User: The target is a cupin type-2 domain-containing protein from leotiomyceta.

Target sequence: MTHPMSGVQGLPTFTRHITTHNADGIAIFETSDPAKSTPSNSSGAGSLAAEPTWSNFPTSAFGLGYATDHMPPDFNGNGDLATFNKYQEQHPGVVIKGGSVFRAVDMAPGATSPMHRTVSIDYGVILEGEIELELDSGEKRLLKRGDMFVQRGTMHKWKNPSESQPARLVVVQLESKELEVEGKGALKEEFRF

Starting minibinder: MEIKKLDLEKLEKNYKESREFLKANPGKIVEAKVTFKKEKNAYQVDFFDKDGNKAEELYFPAI

The two are predicted to dock like this:
Amino acid sequence: MTHPMSGVQGLPTFTRHITTHNADGIAIFETSDPAKSTPSNSSGAGSLAAEPTWSNFPTSAFGLGYATDHMPPDFNGNGDLATFNKYQEQHPGVVIKGGSVFRAVDMAPGATSPMHRTVSIDYGVILEGEIELELDSGEKRLLKRGDMFVQRGTMHKWKNPSESQPARLVVVQLESKELEVEGKGALKEEFRF
Amino acid sequence: MEIKKLDLEKLEKNYKESREFLKANPGKIVEAKVTFKKEKNAYQVDFFDKDGNKAEELYFPAI
């Protein structure tokens, strides 16, 4: 079930802004905003200029920024906007094969993911607080607000080590080819608790 | 959709939510299993009592 607000307390609200074109090919902002008091031009689609829809968990939340079914995307006929609106009702998985996912992740104090690998490249930035990134080598880095990260299909674990402060990151995830390791074969999706 | 059994001692040691639940239910939970829930983009951990009843479920996001 998706929600209009992050379930993680103590983080600022933010908005997502999407651009589009009018009939003359002039760049404009998409004006639908179901999170505000008066959406004006929505054709029944969810807001494209408001807070993301959220998938909430006890100590974390995912906010959907955008999603595409293929790359490169095709803006003709606004098919990508229609696809994104469907995903706002039921969020995509981590990686859409052939497509893209842009997502915010909120972590309450002490929240921890399992260690896992996705077959993807992930581009992201820490927006609020600090989040620890651990790799299966045992190496750990504390990422601070403003730090960029690039995950190249690595087995990893995220933790908010603060006992009191929430944290937020944003990430774009794209499918990668599998990495082949001599003596092990392809590194596939995997998780460890 | 793989289902894996989890080590309760590791869950208690390494995951705050699991630790809080297990400490609130001492001696009652004998098994934990995890399933990846694609539609939620999360790992669902189910906790079972000795009679095989599911006592609780926790979600850990896939990030």

Advisor: Every structure and outcome here comes from computational prediction, not from an experiment.

User: What does Asn41→Ala do to the binder?

Advisor: Asn41, on the second strand, touches target Phe62, Gly93 and Val94 and hydrogen-bonds to the Val94 backbone. The candidate is predicted to bind far more tightly and becomes the parent. Alanine keeps those neighbours without the hydrogen bond, and binder Lys38 gains a salt bridge to target Glu189. A small nonpolar side chain probably suits this hydrophobic patch better than an amide.

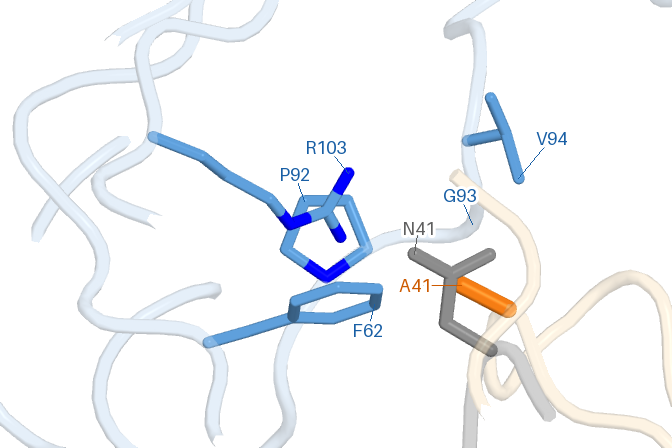
Asn41→Ala, with the old side chain gray, the new one orange, and target residues including Phe62, Gly93 and Val94 blue. Only one of the repeated predictions is pictured each time, with dashes for its possible hydrogen bonds; the discussion ignores those that don't recur across predictions.

User: What about Glu39→His/Ile63→Arg?

Advisor: Loop residue Glu39 grazes target His91 through Gly93, while the terminal Ile63 lies against target Phe62, Val105 and Trp158. Predicted binding is weaker, so the parent stays. His39 remains peripheral. Arg63 forms a salt bridge with target Asp122 but loses Trp158 and a backbone hydrogen bond to target His116. Charge may fit this largely nonpolar pocket poorly, though neither edit is isolated.

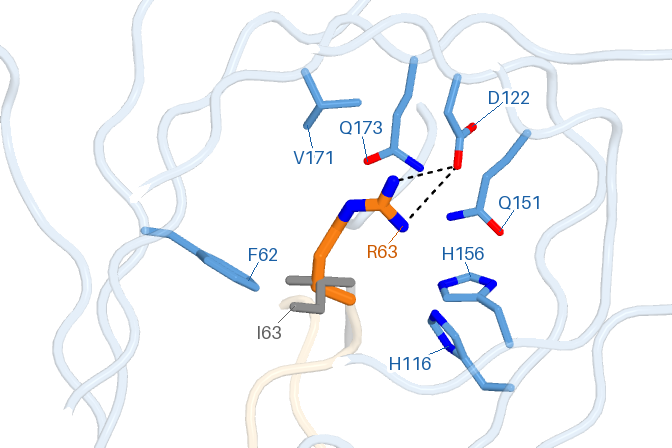
Ile63→Arg among target Phe62, His116, Asp122 and His156.

User: And Tyr15→Leu/Glu39→Leu?

Advisor: Tyr15, in a loop, meets target Thr112, Pro114 and Phe193; Glu39 sits at the rim. Predicted affinity falls sharply. Leu15 reaches only Phe193, Leu39 hardly engages, and binder Lys38 loses its salt bridge. Removing the broad aromatic ring plausibly contributes.

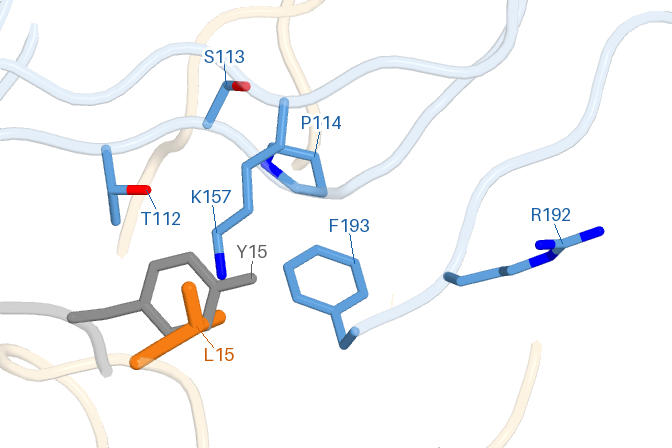
Tyr15→Leu beside target Thr112, Pro114 and Phe193.

User: How does Val34→Ala/Ala42→Val fare?

Advisor: Val34, on the first strand, contacts target Phe191 and Phe193, and Ala42, on the second, contacts target Phe57. The pair is expected to enhance affinity and is carried forward. Ala34 keeps its partners and Val42 adds target Phe62. Target His116 now hydrogen-bonds to the backbone of binder Ala62 instead of binder Tyr43. Valine may fill the aromatic patch better, but the credit cannot be divided.

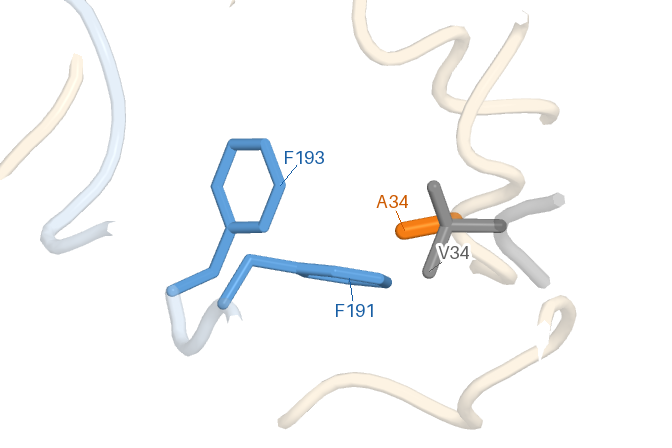
Val34→Ala beside target Phe191 and Phe193.

User: What happens with Tyr43→Phe/Ala62→Glu?

Advisor: Tyr43, on the second strand, sits among target Pro114, His116, Phe191 and Phe193, while Ala62, in the tail, bonds to His116 through its backbone. This candidate is predicted to bind much more weakly. Phe43 keeps the same neighbours, Glu62 presses against target Val94, His116 and Thr118, and binder Ala41 and Val42 lose some packing. The carboxylate may crowd the site, although the missing hydroxyl could also matter.

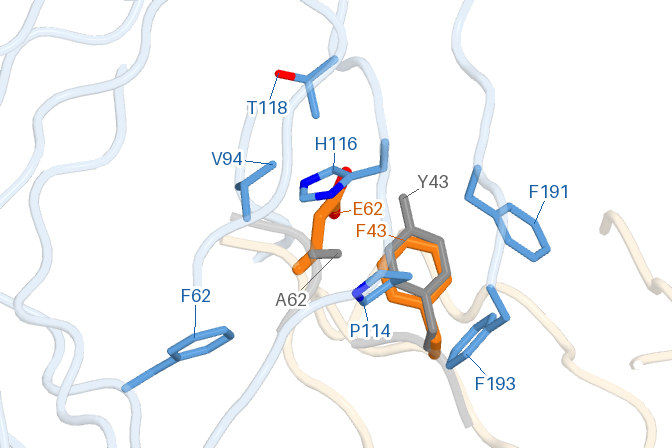
Tyr43→Phe/Ala62→Glu with target Val94, His116, Thr118 and Phe191.

User: And Tyr15→Trp alone?

Advisor: In this parent, Tyr15 touches target Thr112, Pro114, Lys157 and Phe193. The edit is expected to reduce affinity greatly. Tryptophan loses Pro114 and Lys157, suggesting that being aromatic is not enough and that tyrosine's shape or hydroxyl matters.

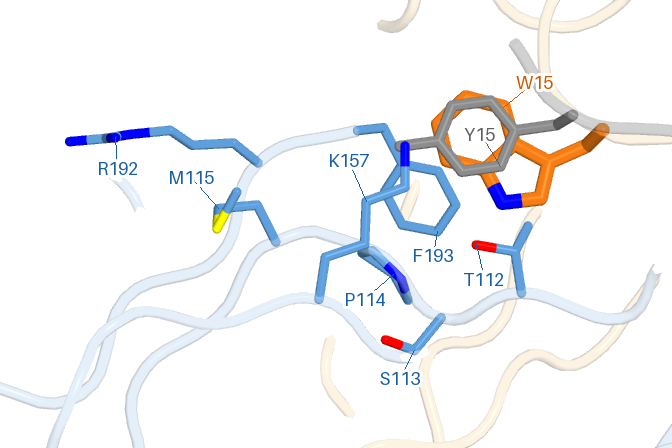
Tyr15→Trp near target Thr112, Pro114, Lys157 and Phe193.

User: What about Lys4→Arg/Thr35→Ile/Ala62→Leu?

Advisor: Lys4, in the opening loop, rests on target Phe191 and hydrogen-bonds to its backbone. Strand residue Thr35 has no steady contact, and Ala62 bonds to target His116. Predicted binding is far weaker. The candidate cannot be placed reliably on the target, so contacts cannot explain the drop.

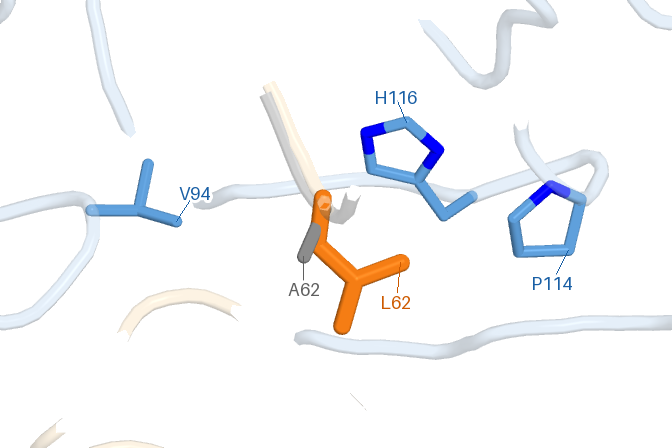
Ala62→Leu with target Val94, Pro114 and His116.

User: How about Tyr59→Phe/Ala62→Lys/Ile63→Val?

Advisor: Tyr59, on the third strand, leans on target Phe57. Ala62 bonds to target His116, and Ile63 contacts target Phe62, Arg103 and Val105. Predicted affinity falls. Phe59 retains Phe57, but Lys62 loses the backbone bond and meets target Val94, which binder Ala41 no longer touches. Val63 trades target Phe62 and Arg103 for Trp158 and Leu169. A poorer fit of the tail seems likely.

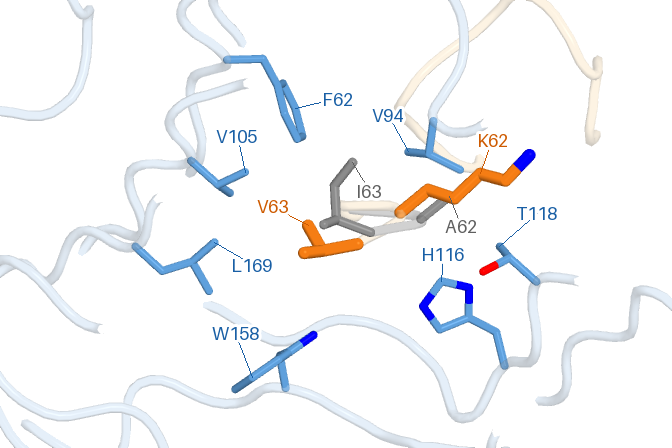
Ala62→Lys/Ile63→Val among target Val94, Val105, His116 and Trp158.

User: What does Leu6→Phe/Glu17→Lys do?

Advisor: Loop residue Leu6 touches target Phe193, and Glu17, on the second helix, hydrogen-bonds to target Thr59. The candidate is predicted to bind far more weakly. Phe6 adds target Phe191, but Lys17 has no lasting contact, and binder Ala62 loses its backbone bond. Those losses may outweigh the extra aromatic packing.

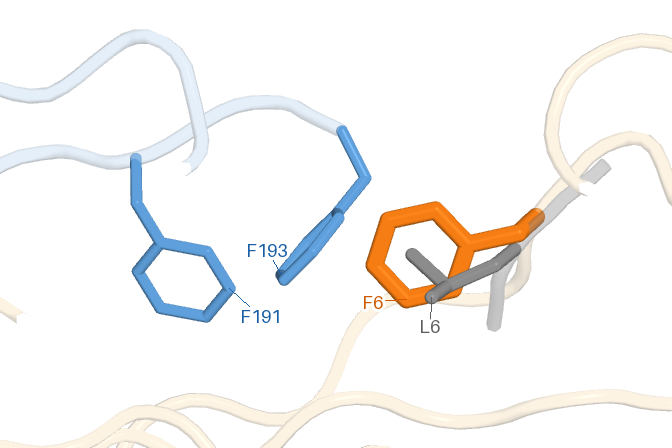
Leu6→Phe beside target Phe191 and Phe193.

User: And Lys16→His/Tyr43→Val?

Advisor: Lys16, on the second helix, forms a salt bridge with target Glu163, while Tyr43 spans target Pro114, His116, Phe191 and Phe193. Together the edits are expected to reduce affinity. His16 only brushes target Gly110, and Val43 falls short of His116. Either the lost charge pair or the smaller side chain could be responsible.

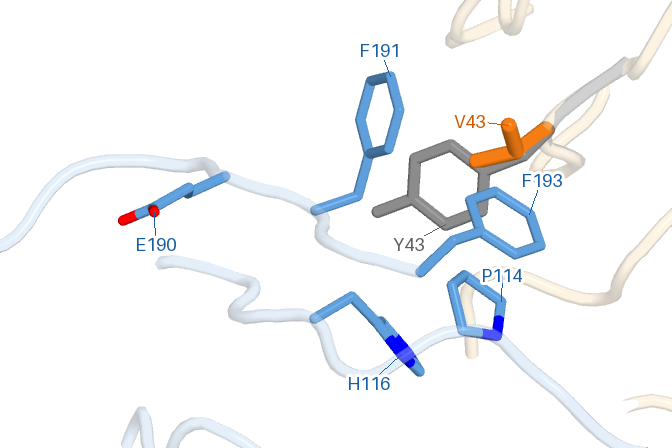
Tyr43→Val among target Pro114, His116, Phe191 and Phe193.

User: What about Leu11→Lys/Phe36→Trp/Ile63→Leu?

Advisor: Leu11, on the first helix, contacts target Phe193. Strand residue Phe36 skims target Glu189 and Phe191, and Ile63 occupies the pocket by target Val105. Predicted affinity falls steeply. No dependable bound arrangement emerges, so the cause is unclear, though a charge beside Phe193 is one possibility.

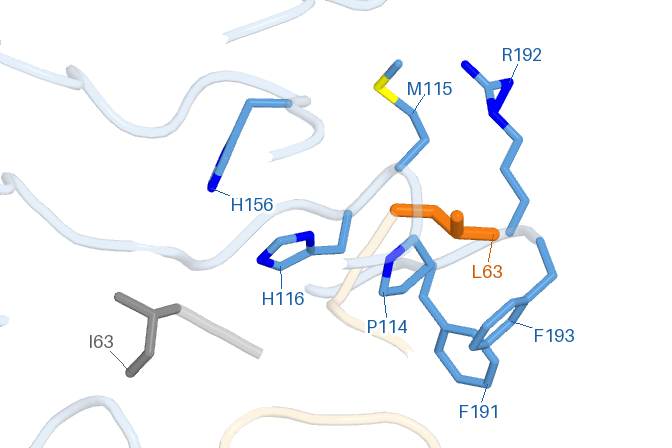
Ile63→Leu, laid onto the parent's pose, with target Pro114, His116 and His156.

User: How does Lys4→Leu/Tyr15→Lys/Phe36→Ser compare?

Advisor: Lys4 bonds to the backbone of target Phe191, Tyr15 covers target Thr112, Pro114, Lys157 and Phe193, and Phe36 makes only glancing contact. Predicted binding is much weaker than the parent's. Leu4 and Ser36 touch Phe191, but the hydrogen bond is gone. Lys15 bonds to the backbone of target Ser113, yet loses Pro114 and lies near Lys157, where like charges probably repel.

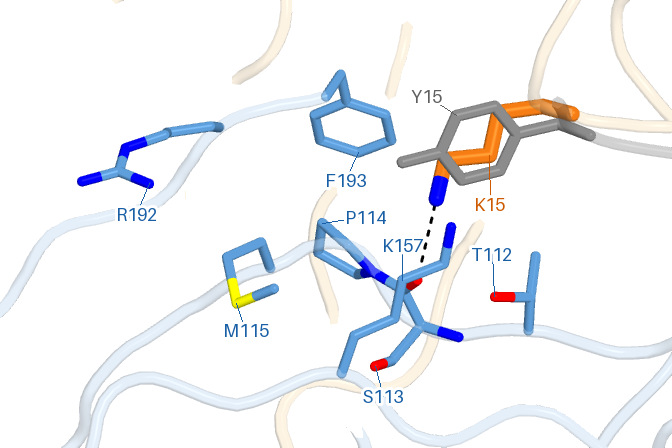
Tyr15→Lys near target Ser113, Pro114 and Lys157.

User: And Glu17→Gln/Lys40→Met/Leu58→Gln?

Advisor: Glu17 bonds to target Thr59, loop residue Lys40 grazes target Phe57 and Phe62, and Leu58, on the third strand, has no steady contact. This candidate is predicted to bind more tightly and becomes the parent. Gln17 preserves the hydrogen bond, Met40 settles against Phe57, and Gln58 stays off the target. Methionine's nonpolar contact with the ring is a plausible reason, though it is not tested alone.

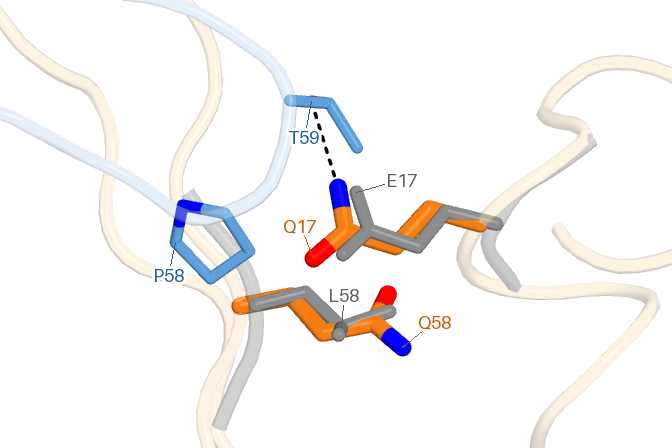
Glu17→Gln/Leu58→Gln with target Pro58 and Thr59.

User: What happens with Lys10→Met/Tyr43→Leu/Tyr59→Met?

Advisor: Lys10, on the first helix, just reaches target Phe193. Tyr43 sits between target His116 and the Phe191 and Phe193 rings, and Tyr59 meets target Phe57. The set is expected to reduce affinity substantially. Met10 gains firmer contact with Phe193 and Met59 keeps Phe57, but Leu43 loses His116. Aliphatic side chains may be poor substitutes for flat rings here.

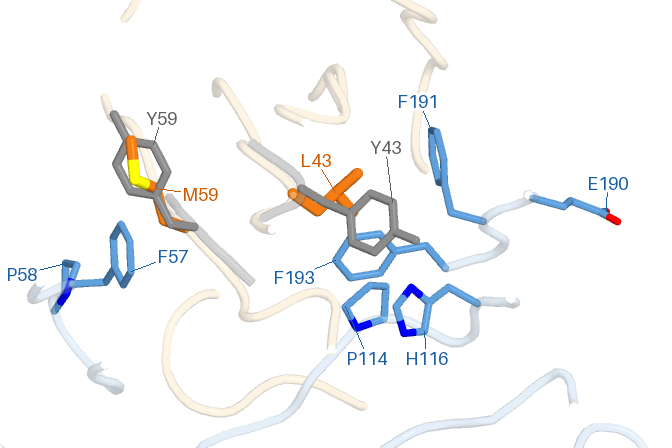
Tyr43→Leu/Tyr59→Met with target Phe57, His116, Phe191 and Phe193.

User: What about Ala34→Ser/Glu39→Gln/Phe60→Met?

Advisor: Ala34 touches target Phe191 and Phe193, Glu39 lies at the rim, and Phe60, on the third strand, also meets Phe193. Predicted binding is weaker, so the parent stays. Ser34 loses Phe191, Gln39 remains peripheral, and Met60 keeps Phe193. Adding a hydroxyl and removing a ring may each suit this hydrophobic surface less well.

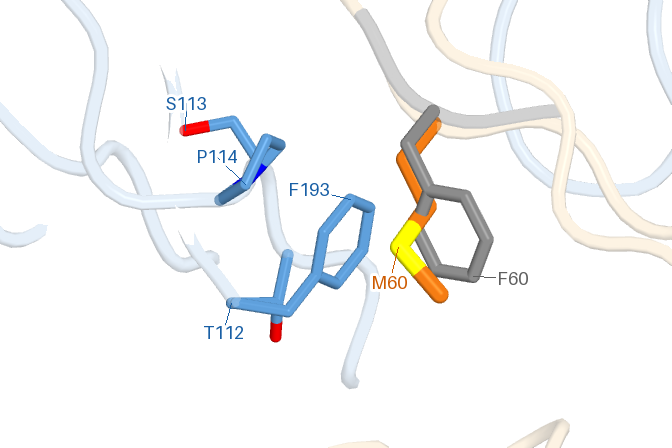
Phe60→Met beside target Pro114 and Phe193.

User: Which design ranks highest overall?

Advisor: The one carrying Glu17→Gln/Val34→Ala/Lys40→Met/Asn41→Ala/Ala42→Val/Leu58→Gln. Its interface is modelled with confidence, and it is predicted to bind far more tightly than the start.

Its sequence: MEIKKLDLEKLEKNYKQSREFLKANPGKIVEAKATFKKEMAVYQVDFFDKDGNKAEEQYFPAI

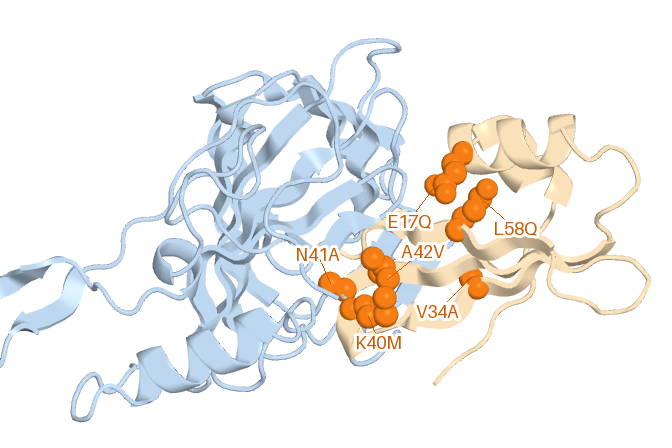
The whole final complex, with the target pale blue, the binder pale orange, and side chains that differ from the start as orange spheres.

User: What does this target want from a binder?

Advisor: The predictions favor nonpolar cover for two aromatic patches. Target Phe191 and Phe193 are surrounded by binder Leu6, Leu11, Ala34, Tyr43, Val45 and Phe60. Target Phe57 and Phe62 take binder Met40, Ala41, Val42, Tyr59 and Pro61. The clearest evidence, from single edits, favors a small alanine over asparagine at binder position 41 and tyrosine over tryptophan at 15.

Combined edits suggest keeping tyrosine at binder position 43, alanine at 62 and isoleucine at 63, where the tail's backbone hydrogen-bonds to target His116, His156 and Trp158. The favored design also pairs binder Lys4, Gln17 and Lys38 with the target's Phe191 backbone, Thr59 and Glu189, respectively.

The predictions disfavor candidates with bulky or charged residues at binder position 62, arginine at 63, aliphatic residues at 15 or 43, and lysine at 11, 15 or 17, though each of these appears only alongside other edits.